# Interface edits in a nanobody designed against bacterial 5-hydroxyisourate hydrolase

The surface of 5-hydroxyisourate hydrolase covered by this nanobody (VHH) combined strands with adjoining loops, and presented hydrophobic side chains alongside histidines and charged residues. All structures and changes in binding described here came from computation, not experiment.

Target sequence: MGLSTHILDLVTGMPAKGVKVSLSIDGEPAGESVTNDDGRCTDLLGARPLKAGVYRLVFHAGDYLGRSDEPPFFDVIPIDFTVTDTERHYHVPLLLSPFGYSTYRGS

Starting nanobody: QVQLQESGGGLVQAGGSLRLSCAASERISNGLTVGWFRQGPGKEREFAAAIEWSNGYTYYADSVKGRFTISRDNDKNTVYLQMNSLKPDDTAVYYCAAITLEGIIRDSGRNYFKYWGQGTQVTVSS

Predicted complex (target, then binder):
Amino acid sequence: MGLSTHILDLVTGMPAKGVKVSLSIDGEPAGESVTNDDGRCTDLLGARPLKAGVYRLVFHAGDYLGRSDEPPFFDVIPIDFTVTDTERHYHVPLLLSPFGYSTYRGS
Amino acid sequence: QVQLQESGGGLVQAGGSLRLSCAASERISNGLTVGWFRQGPGKEREFAAAIEWSNGYTYYADSVKGRFTISRDNDKNTVYLQMNSLKPDDTAVYYCAAITLEGIIRDSGRNYFKYWGQGTQVTVSS
Repeated sequence: MGLSTHILDLVTGMPAKGVKVSLSIDGEPAGESVTNDDGRCTDLLGARPLKAGVYRLVFHAGDYLGRSDEPPFFDVIPIDFTVTDTERHYHVPLLLSPFGYSTYRGS
Repeated sequence: QVQLQESGGGLVQAGGSLRLSCAASERISNGLTVGWFRQGPGKEREFAAAIEWSNGYTYYADSVKGRFTISRDNDKNTVYLQMNSLKPDDTAVYYCAAITLEGIIRDSGRNYFKYWGQGTQVTVSS
């Protein structure tokens, strides 16, 4: 279990469930998942070990954010990061609001 | 840990105004969202308004939109709720609450408004 994410809705204070998250590694599709009731995807790699490379997570946030009368400002949110140490876990959460987001490498 | 203290509640005639204050015990440098919630007699607690600390964007429940304004004063570590055109249905205990980065990191729970004030009563008479 080498890669995880967590989406937190900064307006409601609740996890963002039901958001599709896709993963590619060095440009090749590697996985897809949907955030659970806790706003998490911990199975993007499944049983596969981490390998070094450029990873891209794409958060498909548009349907989640589009609960108002207007189209959402954000639709897809791509985050690229480099994996070099394959012996550690990478946690890459998304703090999400309608007009801003943040990500960081968690511990 | 942040501690929150509400003030400014009271009795007001319908159509009147009140301004609530929420003072934080320490700088909200780790604060992400500060919000106001309310709980009327025999009702569940409900969202009223929120402000994101970093960018100042504000959010309102439909029931208060256009009548309530949330704002902040960074220098005083304080968030305000200006309530205009008050109606008897606005009668409630009003609570200030915060999402902080520390609270997100420490807790695996589902509600990230982890810090709450004790509440202030607002009563709107006919």

Numbering runs sequentially along each chain and follows no antibody scheme. In the starting model, CDR1 met target Leu10, CDR2 covered target Val11 and Ser97 to Phe99, and CDR3 reached across the target's Leu10 to Pro15 loop to its His6, Leu8, Asp37, Asp38 and Leu95. Each mutant was made from the best nanobody so far, termed the parent sequence.

## p.Glu52Ala and p.Arg110Lys

This pair was computed to be strongly unfavorable. Binder Glu52 had hydrogen-bonded to target Ser97, while binder Arg110 had lain against target Pro15 and Asp37 and formed a salt bridge with Asp38. The mutant could not be placed reliably on the target, and the effects of the edits could not be separated.

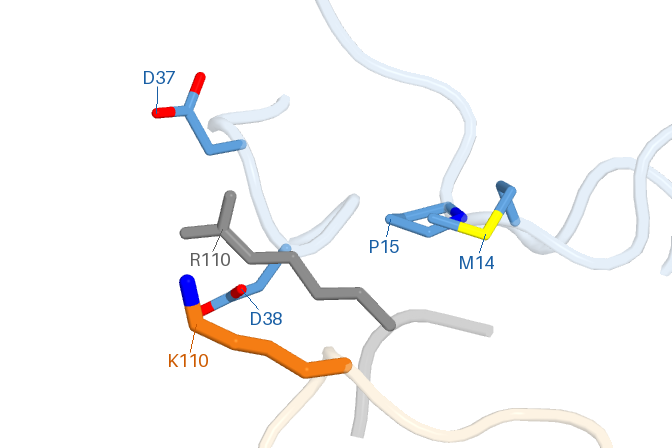
The p.Arg110Lys edit, with the old side chain gray, the new one orange, and target Met14, Pro15, Asp37 and Asp38 blue. Here and below, any dashes link polar atoms that lie close in one sampled model; some don't hold up in repeat predictions, and the text doesn't count them.

## p.Glu52Ala and p.Tyr59Phe

The mutant underperformed severely in silico and yielded no dependable complex. Binder Tyr59, which had rested on target Val11 and Pro98, lost its hydroxyl, and alanine again removed the carboxylate that bonded to target Ser97. The shared edit suggested that Glu52 mattered, although it was never changed alone.

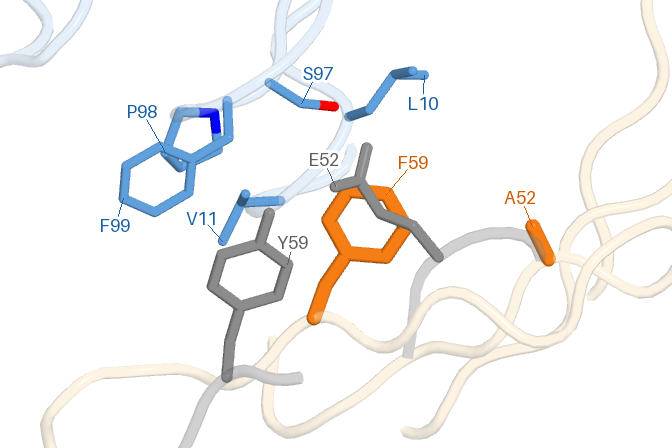
The p.Tyr59Phe and p.Glu52Ala edits with target Val11, Ser97, Pro98 and Phe99.

## p.Tyr112Ser

This edit was computed to be favorable, and the mutant became the parent sequence. In CDR3, Tyr112 had contacted target His6, Leu8, Gly13 and Met14, with a hydrogen bond to His6. Serine touched only Gly13, keeping the backbone-to-backbone hydrogen bond and adding a side-chain bond to that residue's backbone. Binder Arg110 also lost its packing against target Asp37. A small hydroxyl-bearing residue apparently suited the loop better than a bulky ring.

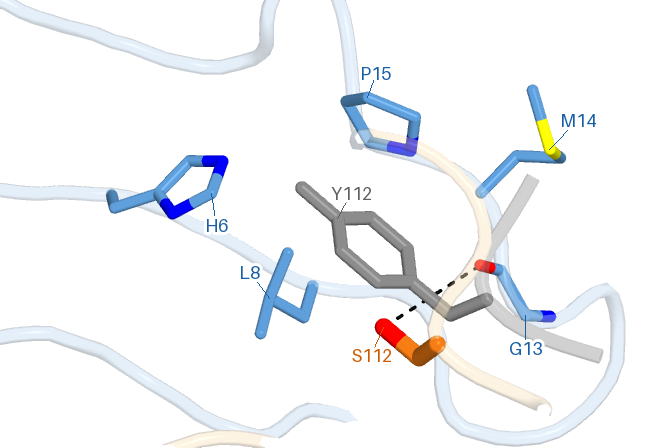
The p.Tyr112Ser edit with target His6, Leu8, Gly13 and Met14.

## p.Phe113Leu

Leucine here was computed to be highly unfavorable. Binder Phe113 had covered target Thr12 and Gly13, and without it the binding mode became uncertain. A flat ring probably fitted the exposed backbone around glycine better than a branched side chain.

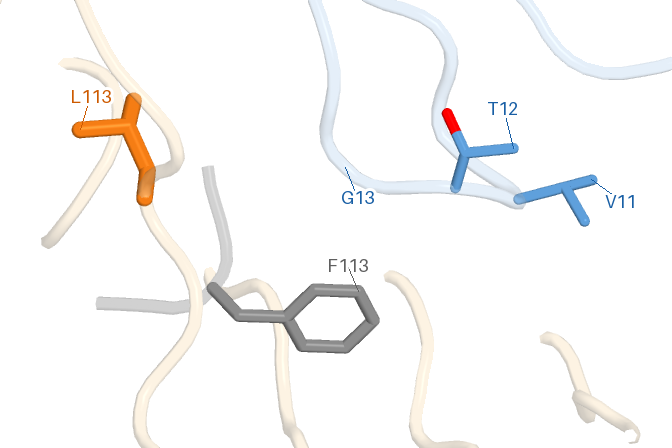
The p.Phe113Leu edit beside target Val11, Thr12 and Gly13.

## p.Ile104Ala

The alanine mutant underperformed by a wide margin in silico. Ile104 of CDR3 had sat against the target's strand residues Leu8 and Leu95. No reliable complex emerged, plausibly because a methyl group could not span this hydrophobic patch.

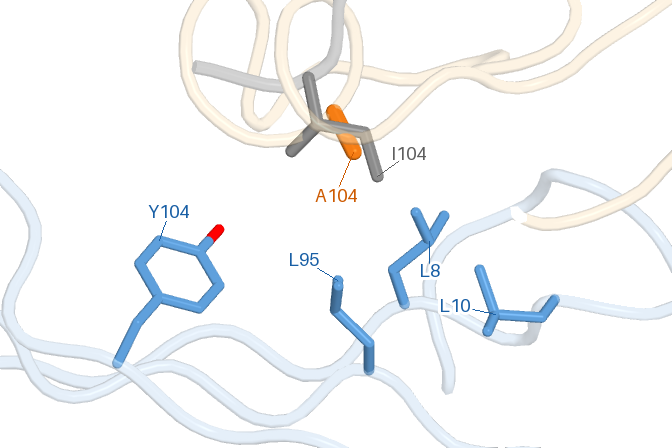
The p.Ile104Ala edit with target Leu8, Leu10, Leu95 and Tyr104.

## p.Thr33Gly

Removing this CDR1 side chain was computed to be strongly unfavorable and left the nanobody's placement unresolved. Binder Thr33 had hydrogen-bonded to the backbone of target Leu10. Glycine lacked the necessary hydroxyl and may also have loosened the loop.

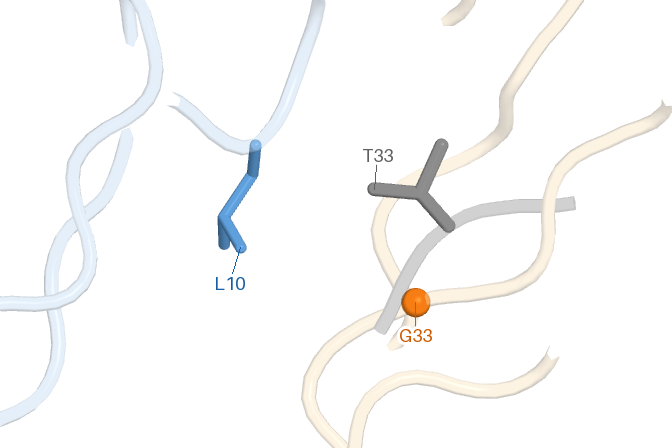
The p.Thr33Gly edit beside target Leu10.

## p.Ile99Val

In silico, this mutant greatly underperformed the parent sequence. Ile99 of CDR3 had pressed against target Leu10, and the valine mutant had no trustworthy pose. Such sensitivity to a single carbon suggested that the contact needed the full reach of isoleucine.

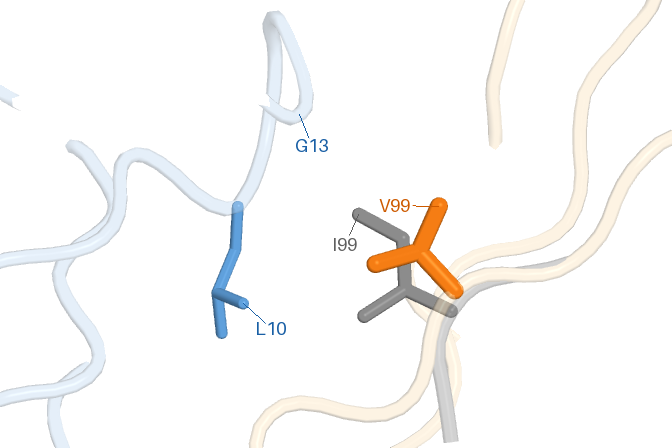
The p.Ile99Val mutant laid onto the earlier design's pose, with target Leu10 and Gly13.

## p.Thr33Ile and p.Tyr59Leu

Together these edits were computed to be highly unfavorable, and new contacts could not be assigned. They removed both the hydroxyl that bonded to target Leu10 and the ring that covered target Val11 and Pro98. Either loss could have been responsible.

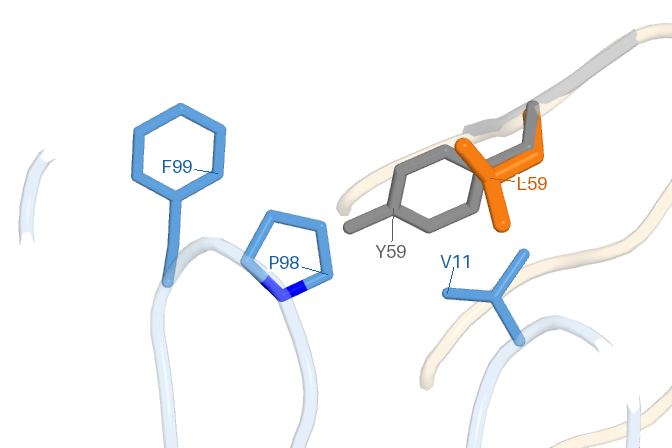
The p.Tyr59Leu edit laid onto the earlier design's pose, with target Val11, Pro98 and Phe99.

## p.Gly31Leu

The leucine mutant outperformed the parent sequence in silico and replaced it, carrying p.Tyr112Ser along. Neither glycine nor leucine at this CDR1 position made lasting contact with the target, so the contacts did not explain the gain. Reduced loop flexibility was one possibility.

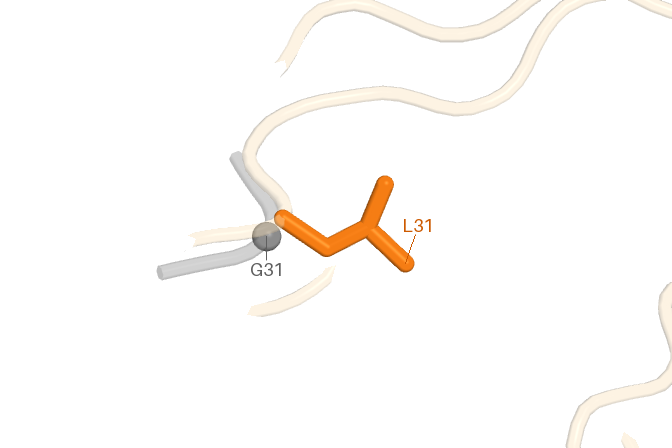
The p.Gly31Leu edit, with no target residue near enough to be drawn.

## p.Leu101Asp and p.Asn111Gly

This CDR3 pair underperformed heavily in silico, with no credible binding mode. Binder Leu101 had only grazed target Leu95 and Tyr104, whereas binder Asn111 had leaned on target Met14. A charge near hydrophobic residues, the loss of the Met14 contact, or both may have been costly.

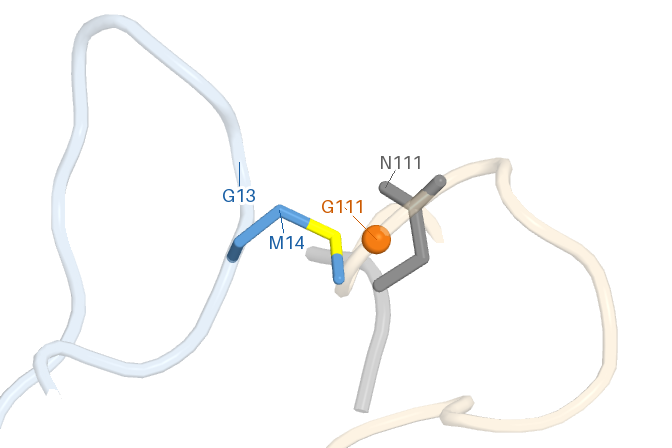
The p.Asn111Gly edit with target Gly13 and Met14.

## p.Arg110His and p.Ser112Thr

The combination was computed to be unfavorable. Binder Arg110 had touched target Pro15, bonded to the Asp37 backbone and formed a salt bridge with Asp38; the shorter, mostly neutral histidine made only a hydrogen bond to Asp38. Binder Thr112 kept the bonds to target Gly13 and packed against Leu8 instead of Gly13. The lost salt bridge was a plausible cause, but neither edit was isolated.

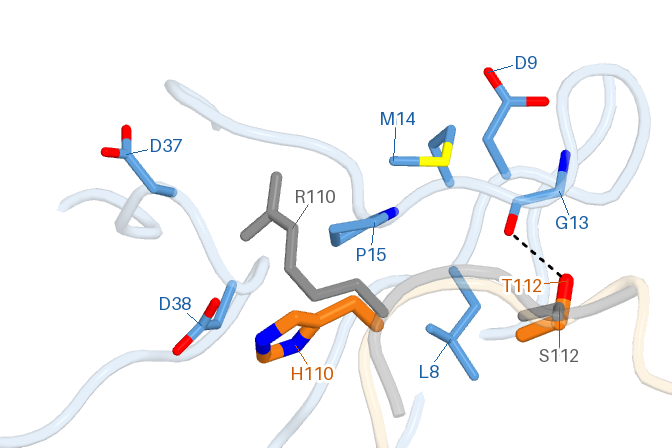
The p.Arg110His and p.Ser112Thr edits with target Leu8, Gly13, Pro15, Asp37 and Asp38.

## p.Leu32Ile

Isoleucine at this CDR1 position underperformed in silico. Both isomers contacted target Leu10, so the contacts offered no explanation, although branching nearer the backbone may have altered the fit.

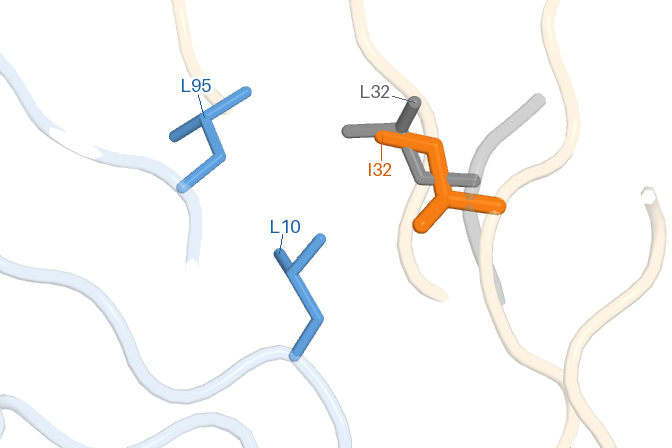
The p.Leu32Ile edit with target Leu10 and Leu95.

## p.Ile104Arg and p.Arg110Lys

These edits were computed to be strongly unfavorable, and the complex could not be modelled with confidence. Arginine introduced charge where binder Ile104 had met target Leu8 and Leu95, probably a poor match. Lysine kept the charge of binder Arg110 but lacked the guanidinium group that had paired with target Asp38, and may have contributed.

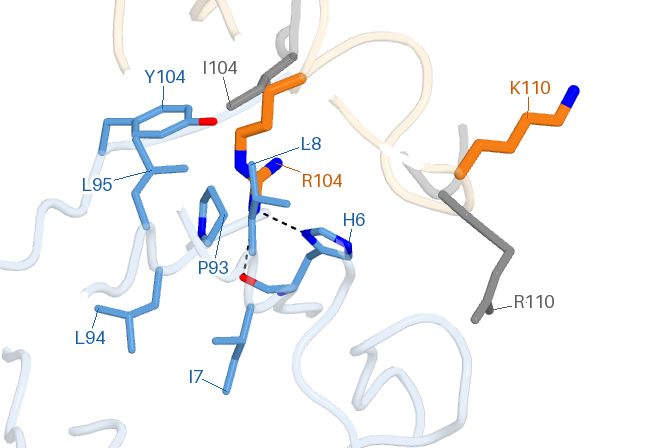
The p.Ile104Arg and p.Arg110Lys edits with target His6, Leu8, Pro93, Leu95 and Tyr104.

## p.Thr33Asn and p.Tyr57His

The mutant underperformed sharply in silico. Like the residues they replaced, binder Asn33 bonded to the backbone of target Leu10, and His57 of CDR2 lay against target Phe99. The contacts therefore did not account for the drop, and neither edit could be singled out.

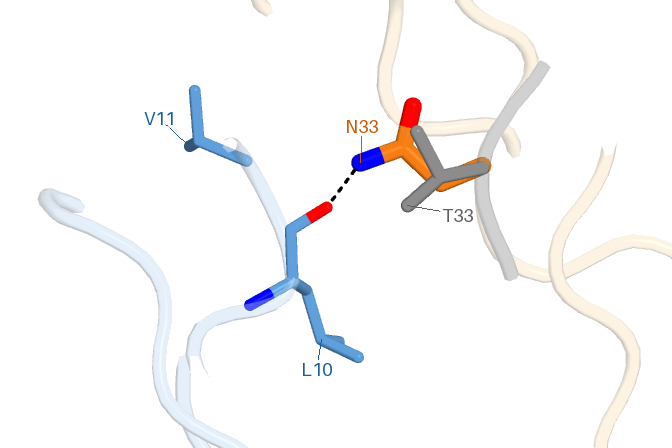
The p.Thr33Asn edit beside target Leu10 and Val11.

## p.Thr33Val

Valine was computed to be unfavorable. Similar to threonine in shape, it traded the hydrogen bond to the backbone of target Leu10 for nonpolar contact. Binder Asn55 gained a bond to the backbone of target Phe99, which apparently did not compensate for the missing hydroxyl.

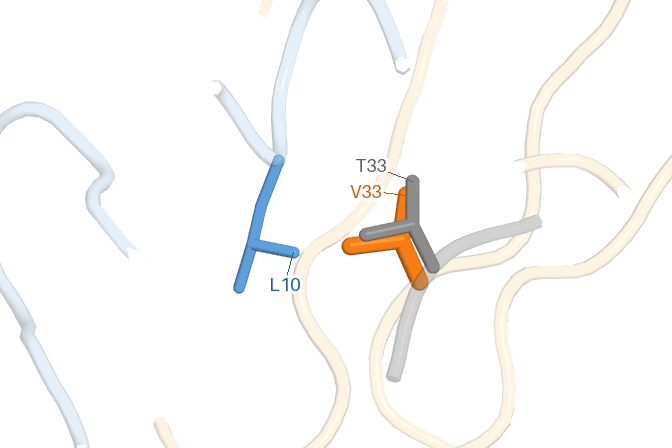
The p.Thr33Val edit beside target Leu10.

## p.Ser108Asn

This CDR3 mutant underperformed in silico. Binder Ser108 had only brushed target Arg40, whereas asparagine bonded to Arg40 through its backbone and to target His91 through its side chain. Binder Arg110 meanwhile lost contact with target Pro15. The added hydrogen bonds did not improve predicted binding, for reasons the contacts left unclear.

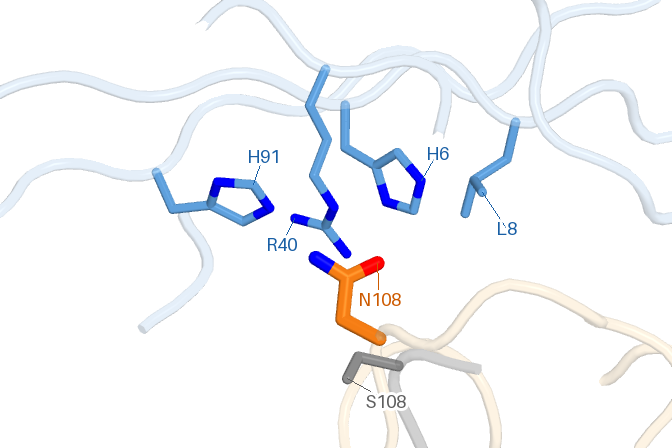
The p.Ser108Asn edit with target His6, Leu8, Arg40 and His91.

## p.Ser112Asp

Aspartate here was computed to be unfavorable. It kept the backbone pairing with target Gly13 but lost the side-chain bond, and it lay against the nonpolar target Leu8. Binder Ser108 gained a bond to target His6, while binder Leu32 lost target Leu10 and binder Arg110 lost target Pro15 and Asp37. A carboxylate, unable to donate a hydrogen bond, seemed a poor substitute for the hydroxyl.

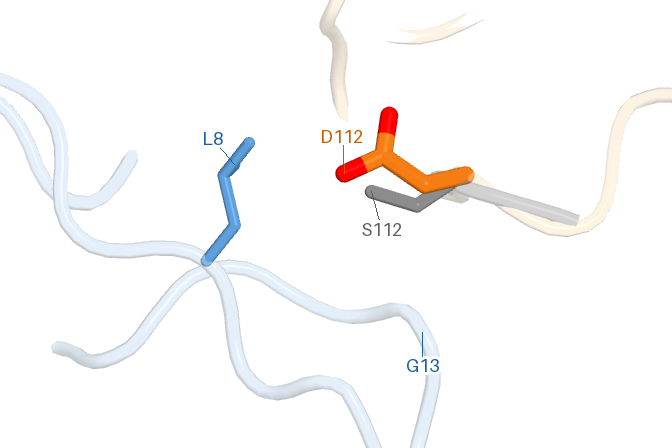
The p.Ser112Asp edit with target Leu8 and Gly13.

## p.Ser108Glu and p.Phe113Tyr

This mutant outperformed the parent sequence in silico, and both edits were kept. Where serine had made little contact, binder Glu108 hydrogen-bonded to target His6, His91 and Tyr104 and, through its backbone, to Arg40. Binder Tyr113 still covered target Thr12 and Gly13, and now also touched Val11 and bonded to its backbone. The binder's framework Phe47 gained contact with target Val11, while binder Arg110 lost target Pro15. Glutamate's reach, tyrosine's hydroxyl or both may have produced the gain.

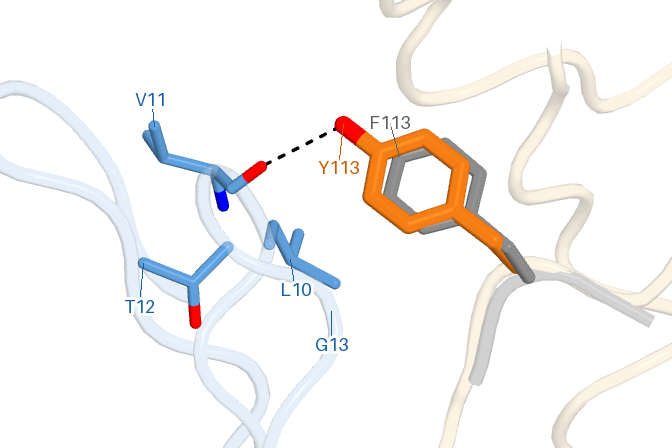
The p.Phe113Tyr edit with target Leu10, Val11, Thr12 and Gly13.

## The design with p.Gly31Leu, p.Ser108Glu, p.Tyr112Ser and p.Phe113Tyr

The best design overall carried these four edits and far outperformed the starting nanobody in silico. Its interface was predicted with confidence and also included binder Ile105 against target Tyr104.

Final nanobody: QVQLQESGGGLVQAGGSLRLSCAASERISNLLTVGWFRQGPGKEREFAAAIEWSNGYTYYADSVKGRFTISRDNDKNTVYLQMNSLKPDDTAVYYCAAITLEGIIRDEGRNSYKYWGQGTQVTVSS

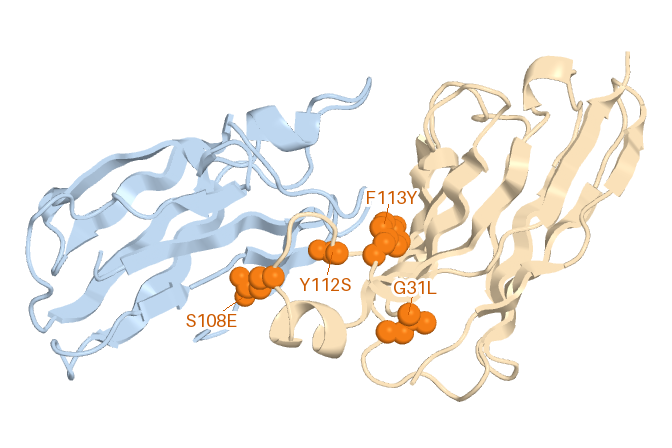
The whole final complex, with the target pale blue, the binder pale orange, and side chains that differ from the start as orange spheres.

## What the predictions favored

The predictions favored close hydrophobic cover, with binder Leu32 and Ile99 on target Leu10, and binder Ile104 on target Leu8 and Leu95. They also favored an aromatic ring at binder position 113 over target Thr12 and Gly13. Small hydroxyl-bearing residues, binder Thr33 and Ser112, suited the backbone of the same target loop, and leucine was preferred to glycine at binder position 31 despite making no steady contact.

Evidence from paired edits alone supported binder Glu52 at target Ser97, binder Arg110 at target Asp38, and binder Glu108 among target His6, His91 and Tyr104. The same caution applied to binder Tyr57 on target Phe99 and binder Tyr59 on target Val11 and Pro98.

On the binder, the predictions argued against shortening Ile99 or Ile104, rebranching Leu32, removing the ring at 113 or the hydroxyl at 33, and placing a bulky ring or negative charge at 112. Extra contacts alone were a poor guide, since asparagine at 108 added hydrogen bonds and underperformed in silico, whereas serine at 112 touched less of the target and outperformed tyrosine.